# Designing a minibinder against a Pseudomonas S24 family peptidase

The target was an S24 family peptidase from Pseudomonas, or possibly one domain of it.

Target sequence: MLALNPFADAEDLQATSIDEILRLREPSVYLVRISGDSMQGAGIFDEDLVIVDRAKDARHGDIVIAAVNGEPVCKRLHMRHDQLALLPENSLYPKRYIMEGDEFMIWGVVIHSIRSHGVA

Starting minibinder: SKNYLFANSMIVYLPVGGKLIPVRIPSEPKSEEEAEALVSEKVEAFRKIDLAVAEKLIAIYEEYKKKGLSKKELKRNVVRLFSEWIQSQ

Predicted complex (target, then binder):
Amino acid sequence: MLALNPFADAEDLQATSIDEILRLREPSVYLVRISGDSMQGAGIFDEDLVIVDRAKDARHGDIVIAAVNGEPVCKRLHMRHDQLALLPENSLYPKRYIMEGDEFMIWGVVIHSIRSHGVA
Amino acid sequence: SKNYLFANSMIVYLPVGGKLIPVRIPSEPKSEEEAEALVSEKVEAFRKIDLAVAEKLIAIYEEYKKKGLSKKELKRNVVRLFSEWIQSQ
């Protein structure tokens, strides 16, 4: 029975599974529940679930999960010339420049986000 | 169990053996009860994930109590351990 997957016939079901599309079977991938609204301009909202790859090298413009001085955050990475900063996608929040002396640790790169609408 | 002590915390879901194990990264604890819960939750989670990390978490809490560190320092040390662990995987 092909009851609940309209995008696959029986021969292709595993190739189009949501687990494979979201890379959930890869050992470097994990999930994070977002708190706050600093990334809403990128379409990531409070209580969204993001899929994160800890093995991907973070590059300029990537959205990352990181810790700054013991504070976990989700922000866009700015890494140009000698300047390193975490940028919100919400004009109500300031940029956070990473300075000498800061403890900055990237946990991984956000590759997908999942948003629930209307729960019972 | 439901934990009202840690509102607005980031939750990391780590895949272990085909299951997702939640690890709550709370805001700074505001009481000794919250400080103990912050550490004990992580210890219980990491006993299923990586026993060496669970042992280090216990040591972090013991040092916090012995040296009278601030709750901010406790959180920072716990988050640093998690950061180092996730980067090493």

Every structure and binding outcome here was predicted by computer, not measured.

1. It seemed that L14A/E84D left predicted affinity far lower than the starting design's. The binder's Leu14, on its first strand, had rested against target Tyr30, while its Glu84, on the fourth helix, only grazed target Met105. The candidate could not be placed reliably on the target. Alanine may have offered too little surface to the tyrosine, and aspartate tends to weaken helices. The starting design remained the working design.

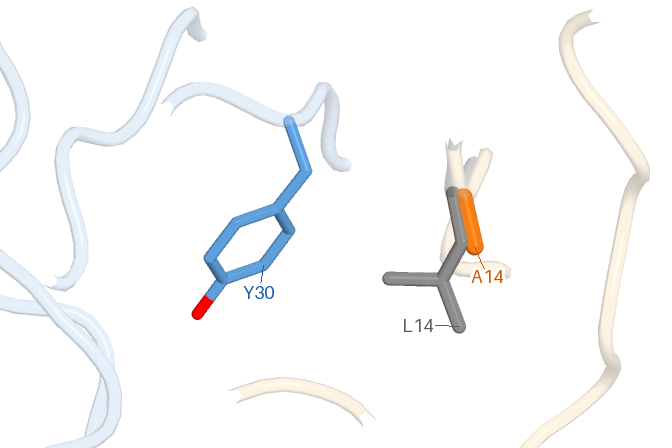
L14A beside target Tyr30, with the old side chain in gray, the new one in orange and target residues in blue. Each close-up shows one of several predicted models, with close polar atoms joined by dashes; the text follows the consensus of the predictions, so the two can differ.

2. Given S9Q/L14E, the candidate was expected to fall far short of the working design in binding. The binder's Ser9, in a loop, had only brushed target Ser35, whereas glutamate at position 14 put a charge where leucine had met target Tyr30. Again no trustworthy complex emerged, consistent with a need for a sizable nonpolar side chain there, though Gln9 may have contributed. Neither replacement was kept.

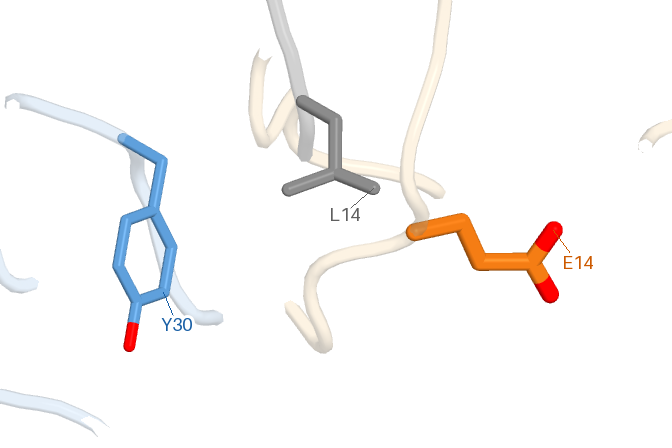
L14E near target Tyr30, with the candidate laid onto the earlier design's pose.

3. Our model suggested that P15K/R76N enhanced recognition of the target. On the binder's first strand, Pro15 had lain against target Tyr30; lysine instead hydrogen-bonded to the backbone of target Leu24, Glu26 and Val29. On the fourth helix, Asn76 gave up arginine's hydrogen bond to target Asn69 and salt bridge to Glu103, only skimming Asn69 and Gly70. The binder's Lys75 gained a bond to the target's Gly70 backbone, and its Val12 left target Val32. The new hydrogen bonds may have outweighed the losses, and the candidate became the working design.

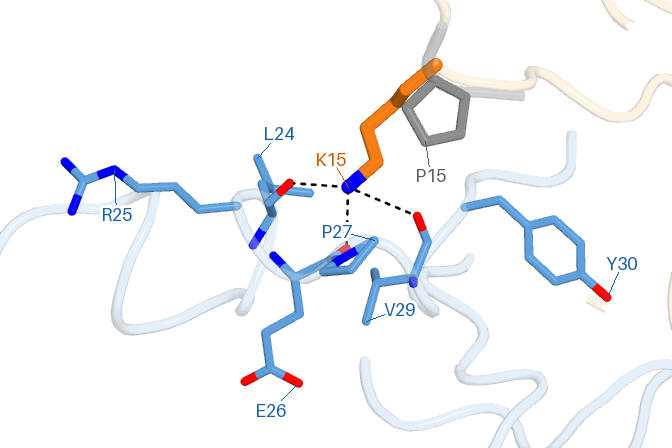
P15K with target Leu24, Glu26, Val29 and Tyr30.

4. The predicted binding outcome for Y13F/K75R, compared with the working design, was a loss. The binder's Phe13 kept tyrosine's backbone pairing with target Leu31 and its side-chain contact with Leu31 and Leu49. Arg75 still bonded to the target's Gly70 backbone but lay against Glu71 without lysine's salt bridge. Elsewhere, the binder's Ile11 reached target Arg33 and its Gln87 slipped off target Met105. The missing salt bridge was a plausible cost, and the pair was dropped.

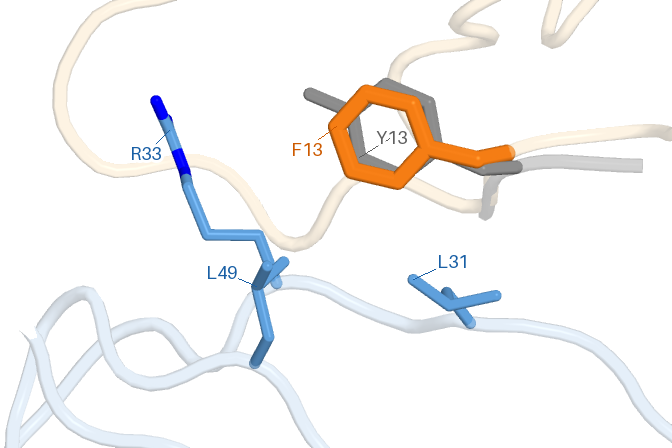
Y13F among target Leu31, Arg33 and Leu49.

5. In this model, K15P/I25F appeared to leave the binder far better at binding. Restoring Pro15 traded lysine's hydrogen bonds for the original contact with target Tyr30. On the binder's second strand, Phe25 met target Pro72 and Trp107, as isoleucine had, but with a broad ring suited to both. The binder's Ile11, Val12 and Ile86 picked up target Arg33, Trp107 and Arg54, respectively, while Lys75 lost its backbone bond. A snugger nonpolar fit may explain the gain, though neither replacement was tested alone. Both entered the working design, alongside Asn76.

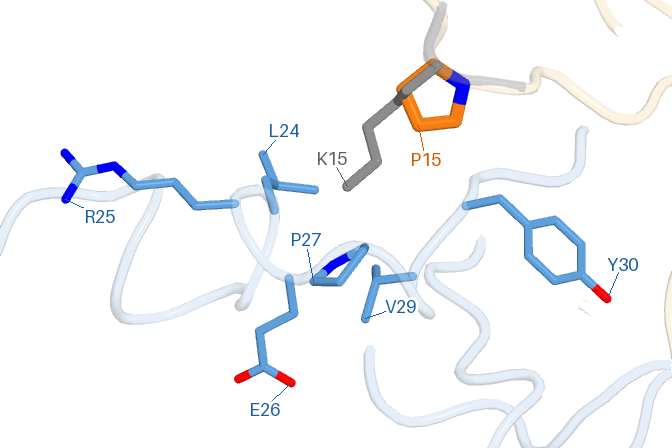
K15P with target Leu24, Glu26, Val29 and Tyr30.

6. With F82M/I86F, the complex was predicted to form much less readily. Both positions lay on the binder's fourth helix, facing target Trp107. Met82 scarcely reached the tryptophan that phenylalanine had leaned on. Phe86 kept isoleucine's contacts with target Tyr30 and Trp107 but lost Arg54, and the binder's Ile11 came away from target Arg33. Moving the aromatic ring one turn along the helix apparently spoiled the fit, and the working design stayed as it was.

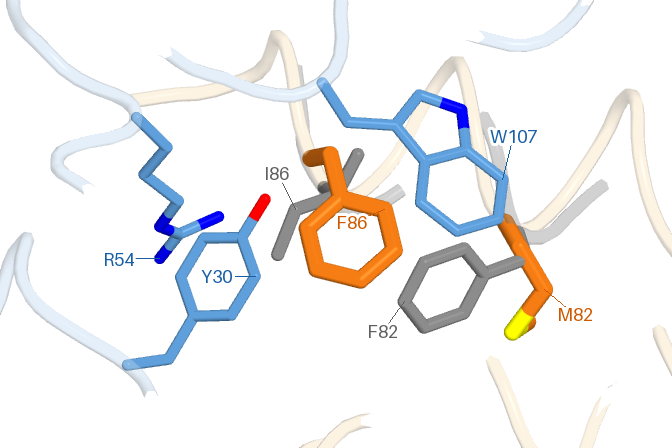
I86F and F82M around target Tyr30, Arg54 and Trp107.

7. It seemed that S83N/I86E left predicted affinity far lower. The binder's Ser83 had nestled against target Met105 and Trp107, hydrogen-bonding to the latter, and its Ile86 had touched target Tyr30, Arg54 and Trp107. The candidate had no dependable docking position. Asparagine may have been too large for the serine's niche, and glutamate a poor partner for the aromatic rings despite the nearby arginine. Both were discarded.

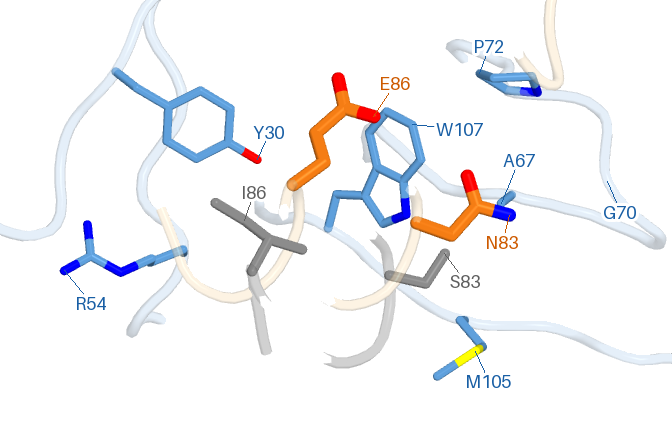
S83N and I86E near target Tyr30, Arg54, Met105 and Trp107, with the candidate laid onto the earlier design's pose.

8. Given Q87L/Q89E, the candidate was expected to fall short of the working design in binding. Late in the binder's fourth helix, Leu87 still touched target Met105 but could not make glutamine's hydrogen bond to the Ile106 backbone. At the binder's tail, Glu89 added a salt bridge to its existing contact with target Arg54, while Ile11 lost target Arg33. A salt bridge at a chain end perhaps could not repay those losses, and neither replacement was carried forward.

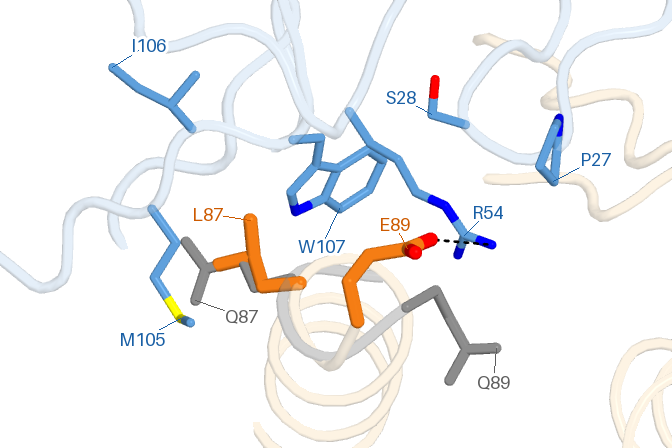
Q87L and Q89E with target Arg54, Met105, Ile106 and Trp107.

9. Our model suggested that M10N/F82L greatly hindered recognition. The binder's Met10, on its first strand, had filled a nonpolar patch formed by target Val32, Ile65, Pro72 and Val73. The candidate docked differently, with Asn10 against target Gly36 and Tyr93, hydrogen-bonding to Tyr93 and the backbone of Asp37 and Ser38. Leu82 made no lasting contact, whereas phenylalanine had met target Trp107. Weakening both nonpolar anchors probably cost the original arrangement, and the candidate was set aside.

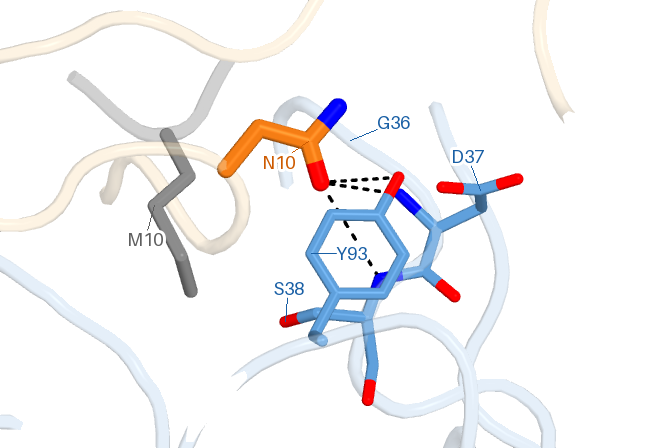
M10N with target Gly36, Asp37, Ser38 and Tyr93, with the old binder laid onto the new pose.

10. The predicted binding outcome for N76R/V78I, compared with the working design, was a gain. Where asparagine had hardly reached the target, the binder's restored Arg76 lay along target Asn69 and Gly70, hydrogen-bonded to Asn69 and formed a salt bridge with Glu103. Position 78, on the same helix, had no persistent target contact as valine or isoleucine, though neighboring Val79 now reached target Pro72. Arginine's length and charge offered the likeliest explanation, but Ile78 may have helped indirectly. Both joined the working design.

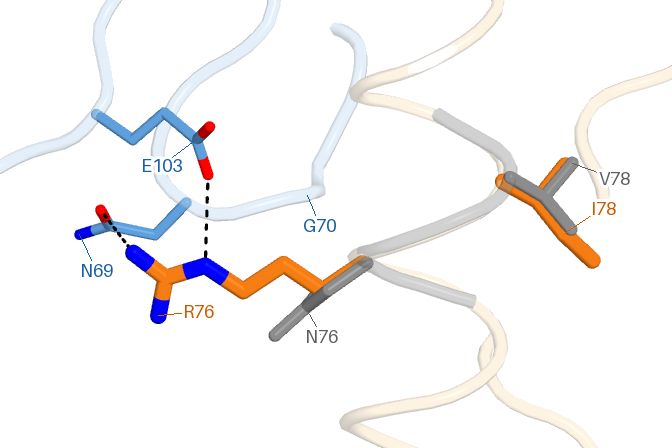
N76R and V78I near target Asn69, Gly70 and Glu103.

11. In this model, F25P/E84G appeared to leave the binder far worse at binding. It removed the binder's ring from target Pro72 and Trp107, along with the light touch of Glu84 on target Met105, and no convincing complex was found. Proline disrupts strands and glycine loosens helices, so the binder's own fold may have suffered too. The working design was unchanged.

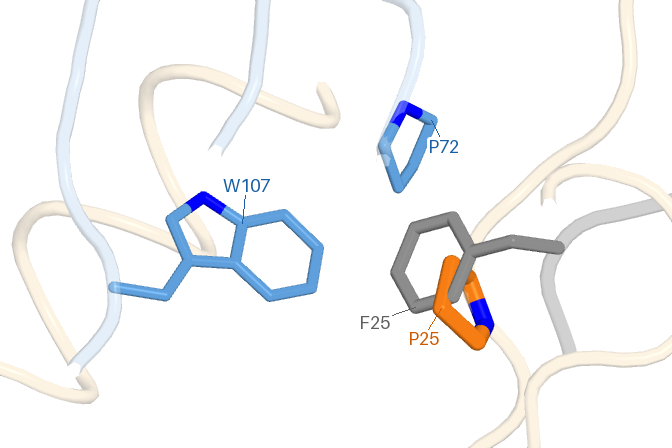
F25P beside target Pro72 and Trp107.

12. With F25L/S83K, the complex was predicted to form much less readily. Leucine offered target Pro72 and Trp107 less surface than the binder's Phe25 had. Lysine put a long, charged side chain where the small Ser83 had fitted against target Met105 and Trp107. The binder's placement became uncertain, possibly through crowding and loss of the serine's hydrogen bond. Neither replacement was retained.

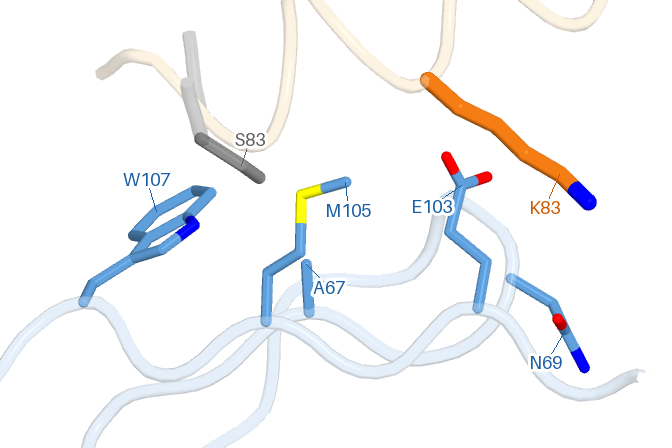
S83K near target Met105 and Trp107, with the candidate laid onto the earlier design's pose.

13. It seemed that S9D/M10I left predicted affinity far lower. The binder's Asp9 only brushed target Arg33 and Ser35, as serine had. Ile10 kept target Pro72 and Val73 but lost Val32 and Ile65, suggesting that a shorter, branched side chain could not reach as far as methionine. The binder's Pro15 also stopped resting on target Tyr30, and its Ser83 on target Trp107. The pair was rejected.

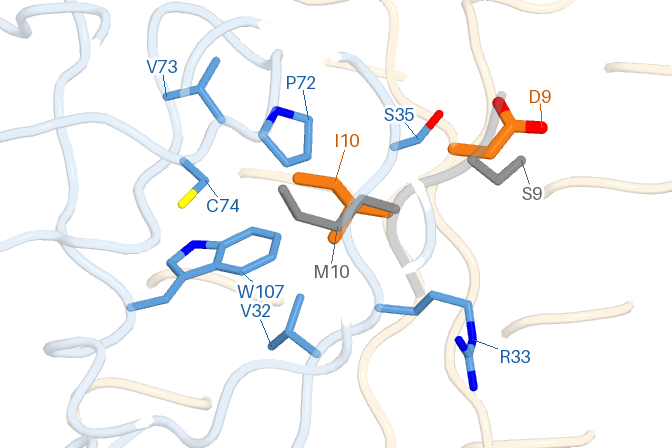
M10I and S9D with target Val32, Arg33, Ser35, Pro72 and Val73.

14. Given F25M/K72A, the candidate was expected to fall far short of the working design in binding. The binder's Met25 still met target Pro72 and Trp107, and its helical position 72 had no stable contact before or after. However, its Val12 shifted from target Trp107 to Val32, Pro15 left target Tyr30, and Val79 reached Trp107. The binder's Arg24 also came close to the like-charged target Arg33. Flexible methionine may have braced the interface less well than a ring, and the working design stood.

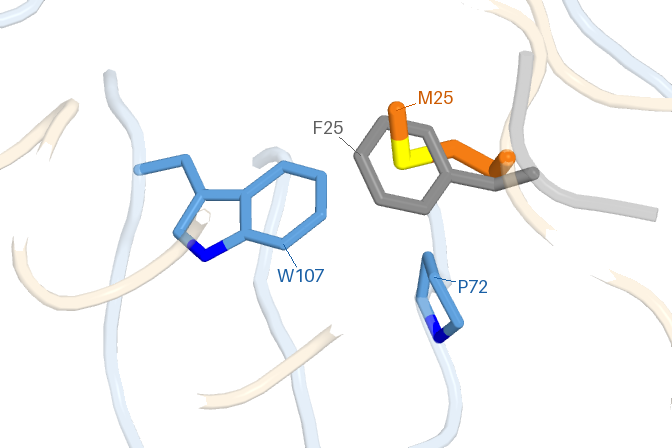
F25M against target Pro72 and Trp107.

15. Our model suggested that F82Y/E84Q greatly hindered recognition. The binder's Tyr82 lay against target Trp107 just as phenylalanine had, and Gln84 grazed target Met105 just as glutamate had. The contacts did not explain the drop, although an added hydroxyl can be costly in nonpolar surroundings. Both replacements were left behind.

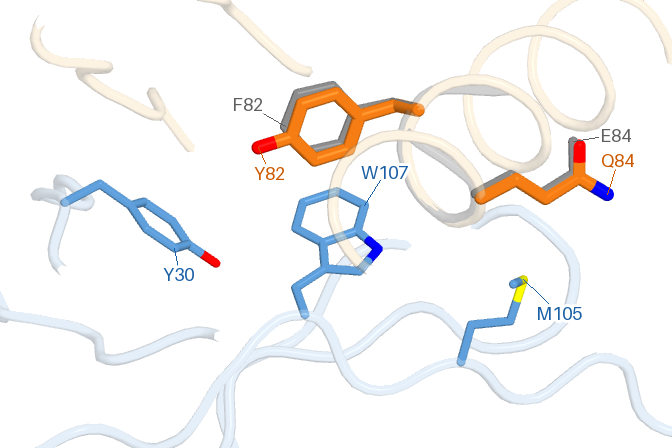
F82Y and E84Q near target Tyr30, Met105 and Trp107.

16. The predicted binding outcome for M10I/F82L, compared with the working design, was a large loss. The binder's Met10 had spanned the target patch from Val32 and Ile65 to Pro72 and Val73, and its Phe82 had met target Trp107. Both new side chains were nonpolar, yet no reliable bound arrangement appeared, suggesting that reach and shape mattered as well as greasiness. The candidate was not adopted.

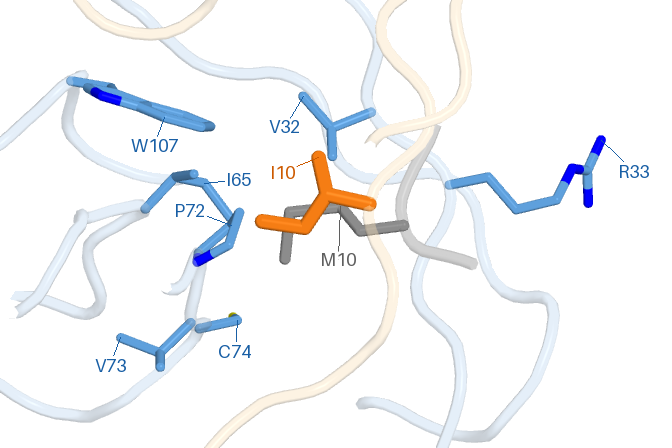
M10I among target Val32, Ile65, Pro72 and Val73.

17. In this model, F25N/R80K appeared to leave the binder far worse at binding. Asparagine put a small polar group where the binder's Phe25 had covered target Pro72 and Trp107. On the fourth helix, lysine preserved the charge of Arg80, which had formed a salt bridge with target Glu103. The candidate could not be positioned with any certainty, and the lost ring seemed the likelier cause. The working design kept both residues.

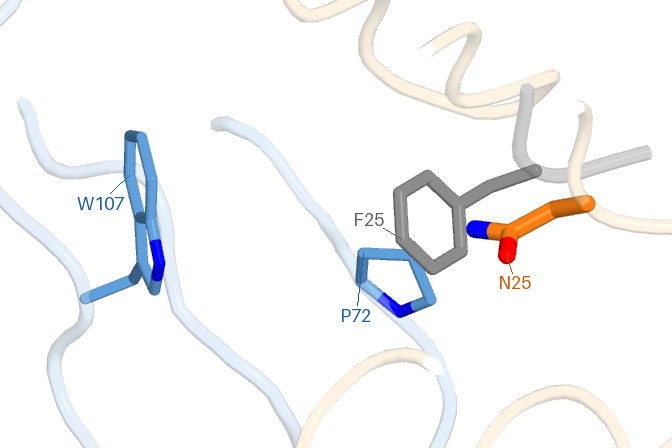
F25N beside target Pro72 and Trp107.

18. With F25L/E84W, the complex was predicted to form much less readily. Leucine again displaced the binder's ring from target Pro72 and Trp107, while bulky tryptophan replaced a glutamate that had just reached target Met105. No credible docking resulted. Isoleucine at position 25 had supported a complex in the starting design, so the missing ring may not have been the whole story. Neither replacement was kept.

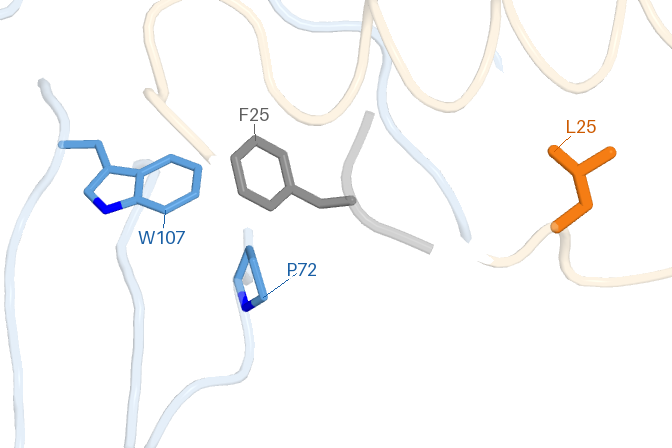
F25L near target Pro72 and Trp107, with the candidate laid onto the earlier design's pose.

The best design overall was candidate 10, with a confidently modelled interface and far better predicted binding than the start. Because Pro15 and Arg76 had both been restored, it differed only by I25F/V78I.

Final minibinder: SKNYLFANSMIVYLPVGGKLIPVRFPSEPKSEEEAEALVSEKVEAFRKIDLAVAEKLIAIYEEYKKKGLSKKELKRNIVRLFSEWIQSQ

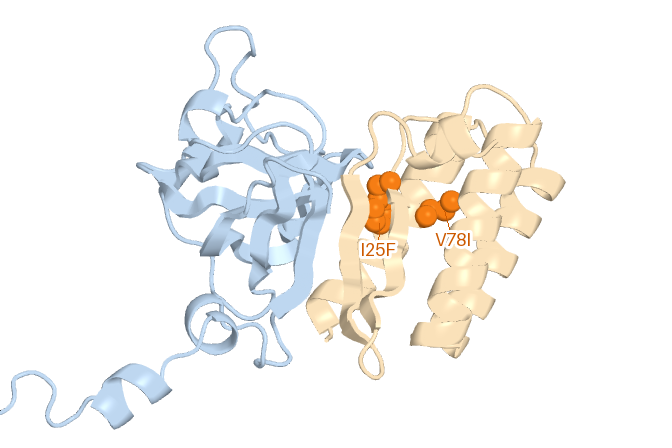
The whole final complex, with the target in pale blue, the binder in pale orange and the side chains that differ from the start as orange spheres.

The predictions favored a binder whose first strand paired with the target's, through backbone hydrogen bonds from Ile11 to target Arg33 and from Tyr13 to target Leu31. Along that strand they favored a long, unbranched Met10 for the target's Val32, Ile65, Pro72 and Val73 patch, and nonpolar Val12, Leu14 and Pro15 against target Tyr30.

Target Trp107 was the hub, surrounded by the binder's Val12, Phe25, Phe82, Ser83 and Ile86. The preferred side chains were plain aromatic rings at 25 and 82, a small hydrogen-bonding one at 83 and a branched nonpolar one at 86. At the rim, the predictions favored the binder's Lys75 opposite target Glu71, its Arg76 and Arg80 opposite target Glu103, and its Gln87 bonding to the target's Ile106 backbone.

Since replacements always came in pairs, these single-position preferences remain inferences. The predictions argued against shrinking the nonpolar anchors or making them polar, enlarging Ser83, and giving up the Gln87 hydrogen bond for a salt bridge at the tail. They also counseled caution at the binder's Glu84: it hardly met the target, yet every candidate that changed it was predicted to bind far worse.